# A Helical Minibinder on a CopG Family Regulator

The surface covered by this binder mixes exposed nonpolar side chains with charged ones. It belongs to a CopG family transcriptional regulator from Halorubraceae, and takes in a helix near the target's C terminus, bearing arginines, leucines and a tryptophan, along with a loop and an acidic helical stretch nearer the N terminus.

Target sequence: MKDRQVRLRDDHYQYVQDSAFTLSGLVREAINDVMEGKDEFPSATSRDTDEHELIRTSVTVTDEHEEYLRSQDVVFSVFVHQLIEKRMMRERKLEQLEEEWEDGLD

The minibinder has 90 residues and lays two helices against this surface.

Starting design: SIEAEYRRFVETMNTGQSLIALLTDKAEMTTALAGIDAKSKDPDNEAAIKYRRVVEAEISTIETKIARTTEKLRQLLRGYLERLAARLAQ

In silico complex, binder last:
Amino acid sequence: MKDRQVRLRDDHYQYVQDSAFTLSGLVREAINDVMEGKDEFPSATSRDTDEHELIRTSVTVTDEHEEYLRSQDVVFSVFVHQLIEKRMMRERKLEQLEEEWEDGLD
Amino acid sequence: SIEAEYRRFVETMNTGQSLIALLTDKAEMTTALAGIDAKSKDPDNEAAIKYRRVVEAEISTIETKIARTTEKLRQLLRGYLERLAARLAQ
Repeated sequence: MKDRQVRLRDDHYQYVQDSAFTLSGLVREAINDVMEGKDEFPSATSRDTDEHELIRTSVTVTDEHEEYLRSQDVVFSVFVHQLIEKRMMRERKLEQLEEEWEDGLD
Repeated sequence: SIEAEYRRFVETMNTGQSLIALLTDKAEMTTALAGIDAKSKDPDNEAAIKYRRVVEAEISTIETKIARTTEKLRQLLRGYLERLAARLAQ
């Protein structure tokens, strides 16, 4: 197990703190998905942090994950940022679809 | 070593917590699906079709993760029991 430091947007930090999952667990599963060819690392090298405080936290990954990350051209903070954003956006989409359905109930 | 055993224990606990979270997520999605089925009377309601499709995709994703997490938890627990049995046999 290896520790990686990452700074999260304050809203991302709060979202993770309010959830039942752990950030390390989420990140390790996302790396597994990439290693298995089910997903890709982001090509972007920056993230939108405007109007947000950044909160420092630690993510624990396996030795295999660390070696793989070092072999890839990935910015870890961007990877974690997008991972949290994707999860939050899927939740918002589900809420919007539920509202659209409820408005059309007969 | 003692440190290695402690790390495995922590990993086991975190894996169990992840599994509980996934099962909770699945229960919520299953409830949503049942609600669609109970309240939608028009099979051609386009909003209901869209919502159902996304909920079903979410359930499929969650089930894959439950299977993976369950297998990881099984391997961790089996490893622990095997190491314990070896120590008691001495």

Every effect on binding described here, like every structure, comes from computation rather than measurement. Each variant makes one substitution in the running best, initially the starting design, and is compared with it.

## 1. Glutamate 58 to aspartate

Glu58, on the binder's second helix, lies against target Arg90 and forms a salt bridge with it. Shortening it to aspartate brings a predicted loss of binding. The variant cannot be placed reliably on the target, so contacts offer no explanation, though aspartate's lower helix propensity may contribute.

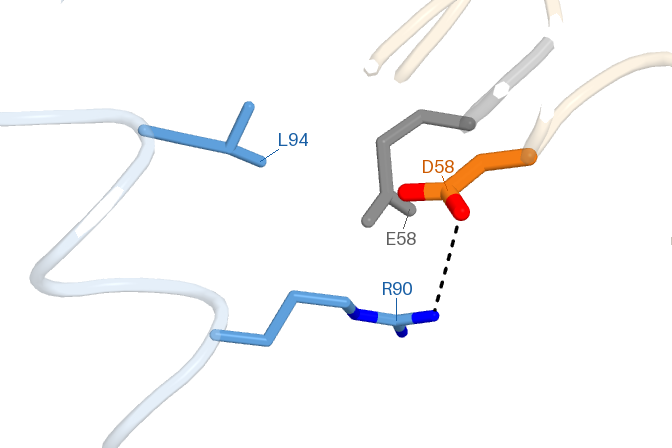
Binder glutamate 58 (gray) to aspartate (orange), with target Arg90 and Leu94 in blue. Throughout, dashed lines are the polar contacts of just the one model drawn; some don't hold up in repeat predictions, and the text doesn't count them.

## 2. Alanine 47 to leucine

Binder Ala47, also on the second helix, rests against target Trp101. With leucine in its place, the result is a predicted loss. No dependable binding geometry emerges; the larger side chain may crowd the tryptophan.

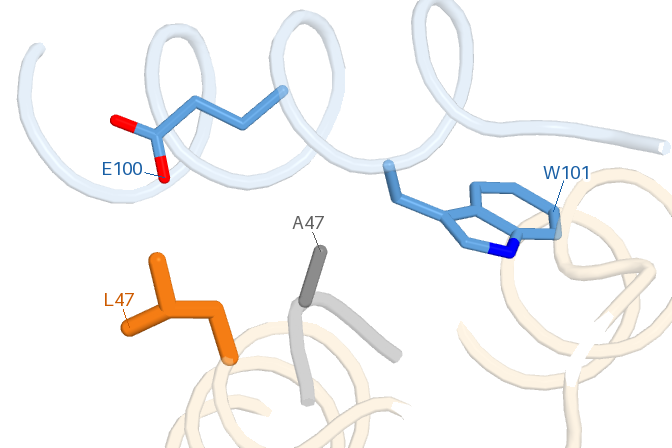
Alanine 47 to leucine, overlaid on the earlier design's pose, with target Glu100 and Trp101.

## 3. Isoleucine 36 to histidine

Ile36 meets the same target tryptophan from the binder's first helix. A predicted loss follows its replacement by histidine. The arrangement of the complex becomes uncertain, but a polar imidazole is plausibly a poorer partner for the indole here than a hydrocarbon side chain.

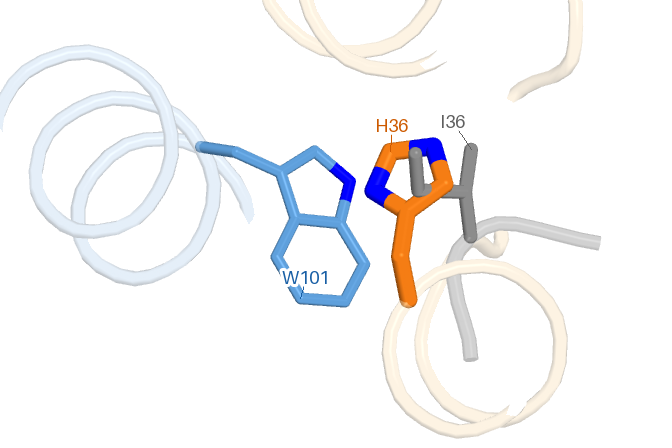
Isoleucine 36 to histidine, beside target Trp101.

## 4. Valine 55 to glycine

Val55, on the binder's second helix, only grazes target Leu94. Glycine here produces a predicted loss, and the complex is no longer modelled with confidence. Since the original contact is marginal, the likelier cause is a loosening of the helix by flexible glycine.

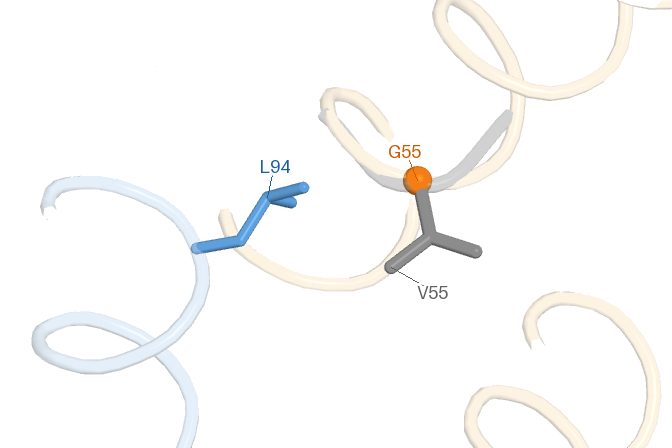
Valine 55 to glycine, overlaid on the earlier design's pose, with target Leu94.

## 5. Alanine 48 to serine

Ala48, on the binder's second helix, makes glancing contact with target Trp101. Serine gives a predicted gain, and this variant becomes the running best. The new residue forms a hydrogen bond to Trp101, which probably helps to locate the ring while adding little bulk.

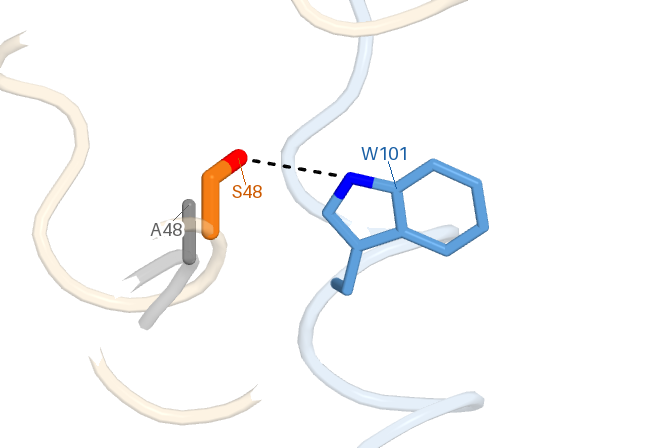
Alanine 48 to serine, beside target Trp101.

## 6. Serine 48 to aspartate

Binder Ser48, hydrogen-bonded to target Trp101, is next replaced by aspartate. The predicted loss is large, and serine stays. The variant has no trustworthy placement. A carboxylate may be costly to strip of water beside the indole, and may be repelled by the glutamates of that target helix.

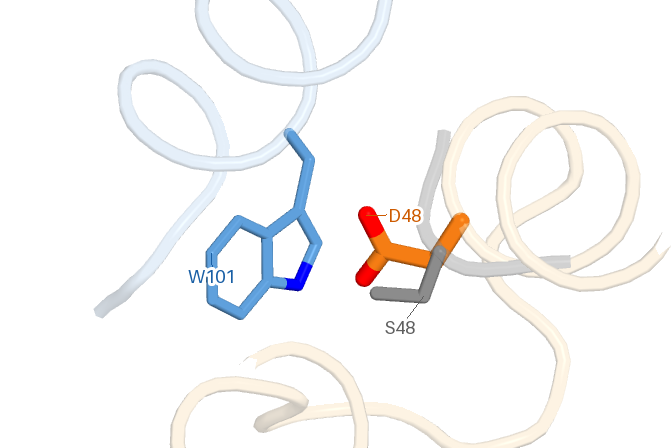
Serine 48 to aspartate, overlaid on the earlier design's pose, with target Trp101.

## 7. Aspartate 25 to glutamate

Asp25, on the binder's first helix, forms a salt bridge with target Arg87. Lengthening it to glutamate yields a predicted gain that is carried forward. Glu25 pairs with Arg90 as well as Arg87 and lies against target Phe21, which binder Leu22 now also contacts. The extra methylene appears to supply both reach and nonpolar surface.

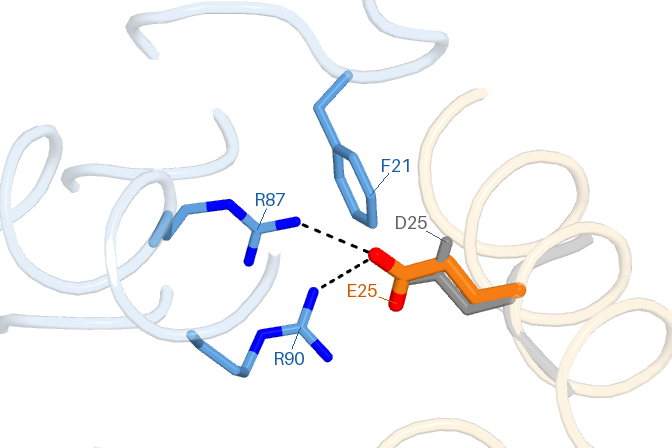
Aspartate 25 to glutamate, with target Phe21, Arg87 and Arg90.

## 8. Alanine 21 to valine

Binder Ala21, on the first helix, sits against Ala20 and Phe21 in a target loop. Substituting valine leads to a predicted loss. Valine touches Phe21 but not Ala20, binder Leu22 and Glu25 part from Phe21, and binder Lys65 leaves target Glu29. The branched side chain probably holds the helix away from the loop.

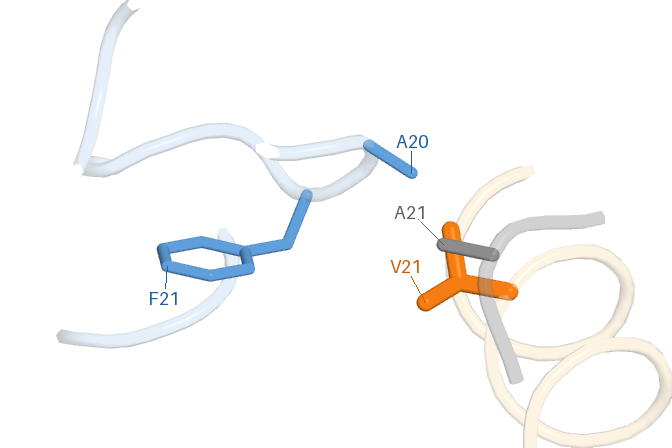
Alanine 21 to valine, with target Ala20 and Phe21.

## 9. Glutamate 58 to alanine

In the running best, binder Glu58 contacts target Leu94 and Arg90, forming a salt bridge with the latter. Alanine leaves predicted binding about the same and is not adopted. It makes no persistent target contact; elsewhere, binder Asn14 meets target Arg28 and binder Lys65 leaves target Glu29. The salt bridge thus seems dispensable, and the earlier loss with aspartate more likely reflects a liability of that residue, such as its poor fit to a helix.

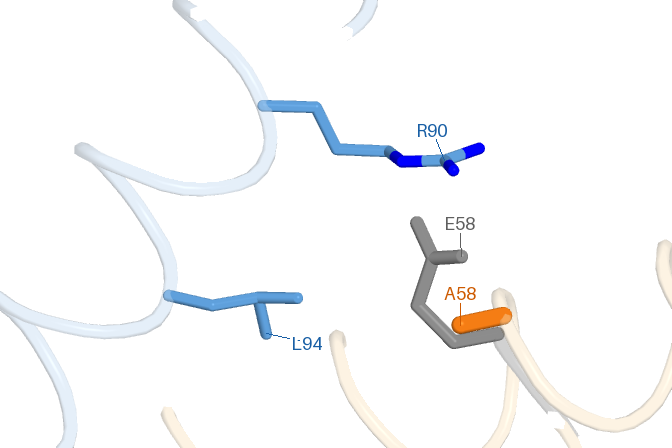
Glutamate 58 to alanine, with target Arg90 and Leu94.

## 10. Alanine 21 to serine

Serine replaces binder Ala21 against target Ala20 and Phe21. The outcome is a predicted loss. Ser21 has no lasting hold on the target, and the contacts of binder Leu22 and Glu25 with Phe21 disappear, as does that of binder Lys65 with target Glu29. Small size seems insufficient here, presumably because a hydroxyl suits this nonpolar spot poorly.

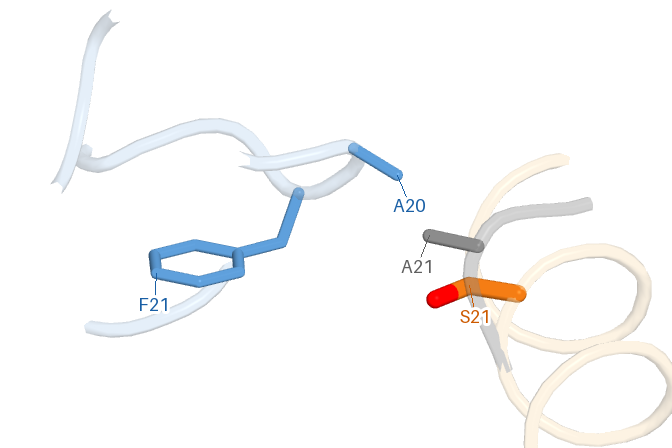
Alanine 21 to serine, with target Ala20 and Phe21.

## 11. Glycine 35 to methionine

Gly35, on the binder's first helix, just brushes target Trp101. Methionine makes no appreciable difference to predicted binding, so glycine remains. The long side chain likewise only skims Trp101, which may explain the result. Binder Ala47 gains contact with that ring, while binder Lys65 loses target Glu29.

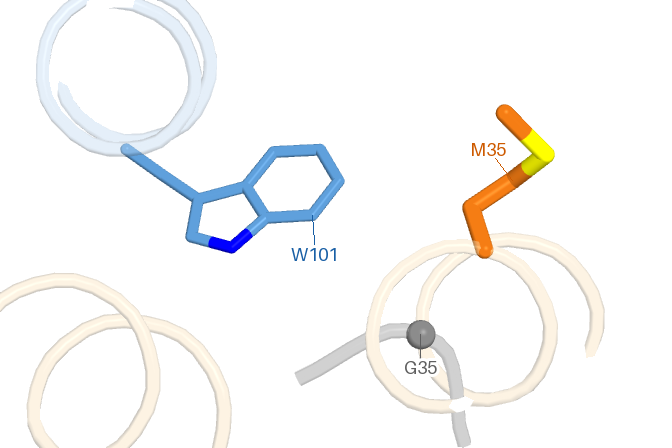
Glycine 35 to methionine, beside target Trp101.

## 12. Asparagine 14 to histidine

Asn14, on the binder's first helix, lightly touches target Arg28. With histidine, predicted binding is essentially unchanged, and the running best stands. His14 lies against Arg28 and hydrogen-bonds to it, and binder Ala47 meets target Trp101 and Gly104. However, binder Met29 and Lys65 lose target Leu94 and Glu29, respectively, so the changes may cancel.

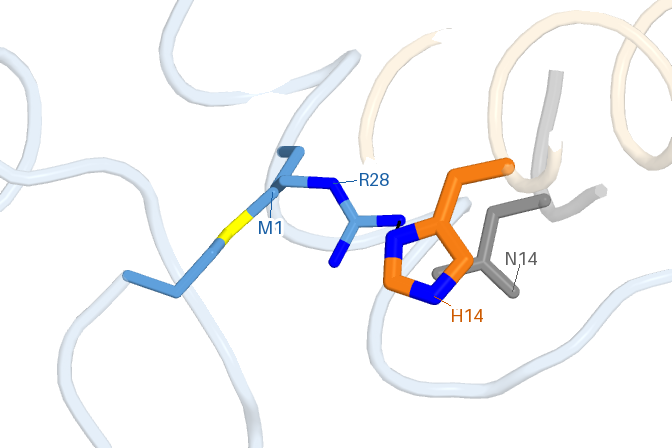
Asparagine 14 to histidine, with target Met1 and Arg28.

## 13. Leucine 22 to alanine

Leu22, on the binder's first helix, leans on target Phe21. Trimming it to alanine causes a predicted loss. Ala22 makes no sustained contact and binder Glu25 also slips off Phe21, suggesting that leucine supports the packing around this ring. Binder Lys65 leaves target Glu29 and binder Arg68 loses a salt bridge to target Glu36, although binder Ala47 gains target Trp101.

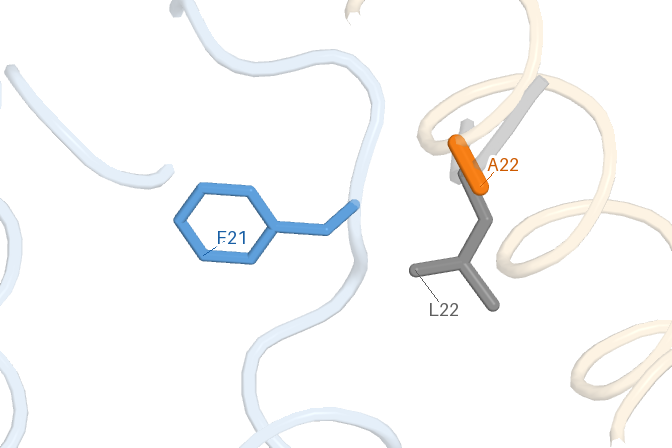
Leucine 22 to alanine, beside target Phe21.

## 14. Serine 18 to threonine

Ser18, on the binder's first helix, scarcely reaches target Phe21. A predicted gain accompanies the change to threonine, which enters the running best. Thr18 rests against target Glu29, binder Lys65 trades its Glu29 contact for a salt bridge with target Asp33, and binder Asn14 meets target Arg28. The added methyl group probably improves the fit against this target helix.

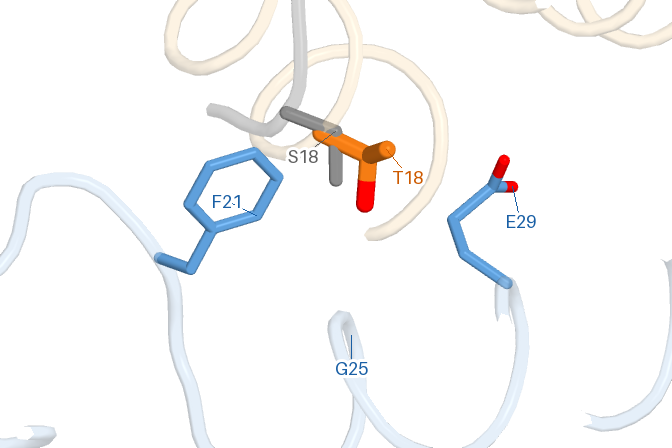
Serine 18 to threonine, with target Phe21, Gly25 and Glu29.

## 15. Threonine 70 to glycine

Thr70, on the binder's second helix, has no regular contact with the target. Glycine brings neither a clear predicted gain nor a loss, and is not kept. It too stays off the interface, which likely accounts for the tolerance.

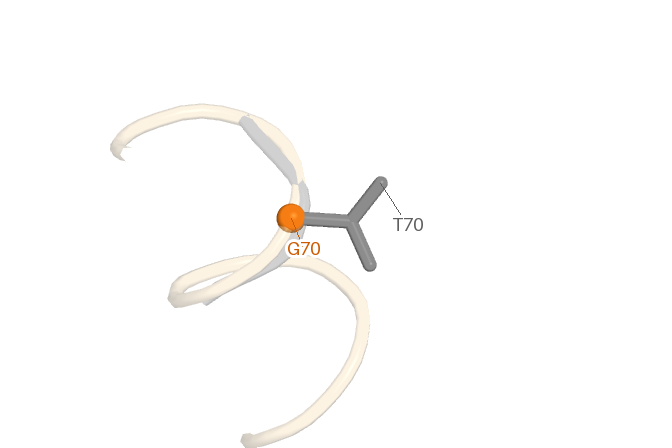
Threonine 70 to glycine, with no target residue near enough to draw.

## 16. Alanine 21 to proline

Binder Ala21, still against target Ala20 and Phe21, is exchanged for proline. A large predicted loss results. Proline keeps those contacts, but binder Leu22 and Glu25 lose Phe21, and binder Glu11 loses target Met1. Lacking a backbone amide hydrogen, proline probably distorts the first helix and displaces its neighbours.

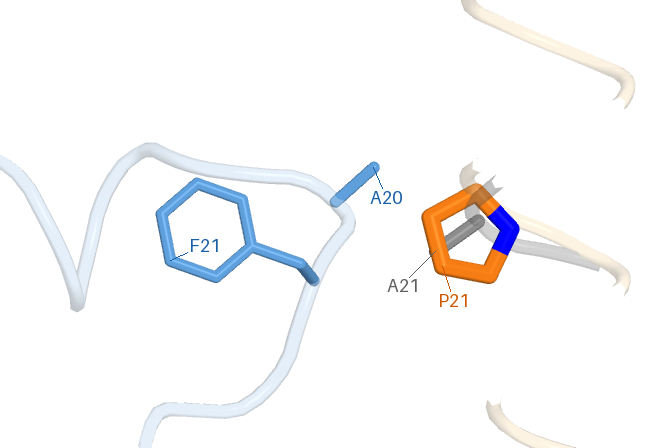
Alanine 21 to proline, with target Ala20 and Phe21.

## The overall best design

Variant 14 is the best design, combining alanine 48 to serine, aspartate 25 to glutamate and serine 18 to threonine. It shows a large predicted gain over the start, and its interface is modelled with confidence.

Final design: SIEAEYRRFVETMNTGQTLIALLTEKAEMTTALAGIDAKSKDPDNEASIKYRRVVEAEISTIETKIARTTEKLRQLLRGYLERLAARLAQ

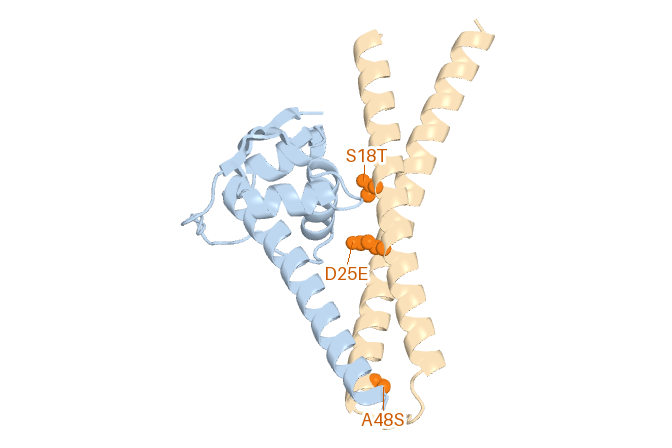
The final complex, with the target pale blue, the binder pale orange and side chains that differ from the start as orange spheres.

## What this target asks of a binder

Around target Phe21, the predictions favor a closely fitted first helix: small, nonpolar alanine at binder position 21, the larger leucine at 22, and glutamate at 25, long enough to touch the ring while pairing with target Arg87. Its bridge to Arg90 is absent from the final model. Threonine is preferred to serine at 18, against target Glu29. Nearby, binder Lys65 and Arg68 complement the target's acidic patch of Glu29, Asp33 and Glu36, although no variant tests them.

Around target Trp101, the predictions favor isoleucine at binder position 36 and small, uncharged residues at 47 and 48, with serine the best of those tried at 48. In the final model the hydrogen bond to Trp101 comes from binder Ser40, so the basis of that preference is uncertain. Binder Met29, Tyr51 and Val54, all untested, extend the packing along target Leu94 and Leu97.

The predictions disfavor branching, a hydroxyl or proline at binder position 21, truncation at 22, histidine at 36, bulk at 47, aspartate at 48 or 58, and glycine at 55. On this surface they reward small extensions of side chains already near the target, provided that the binder's helices and the fit around both aromatic rings are preserved.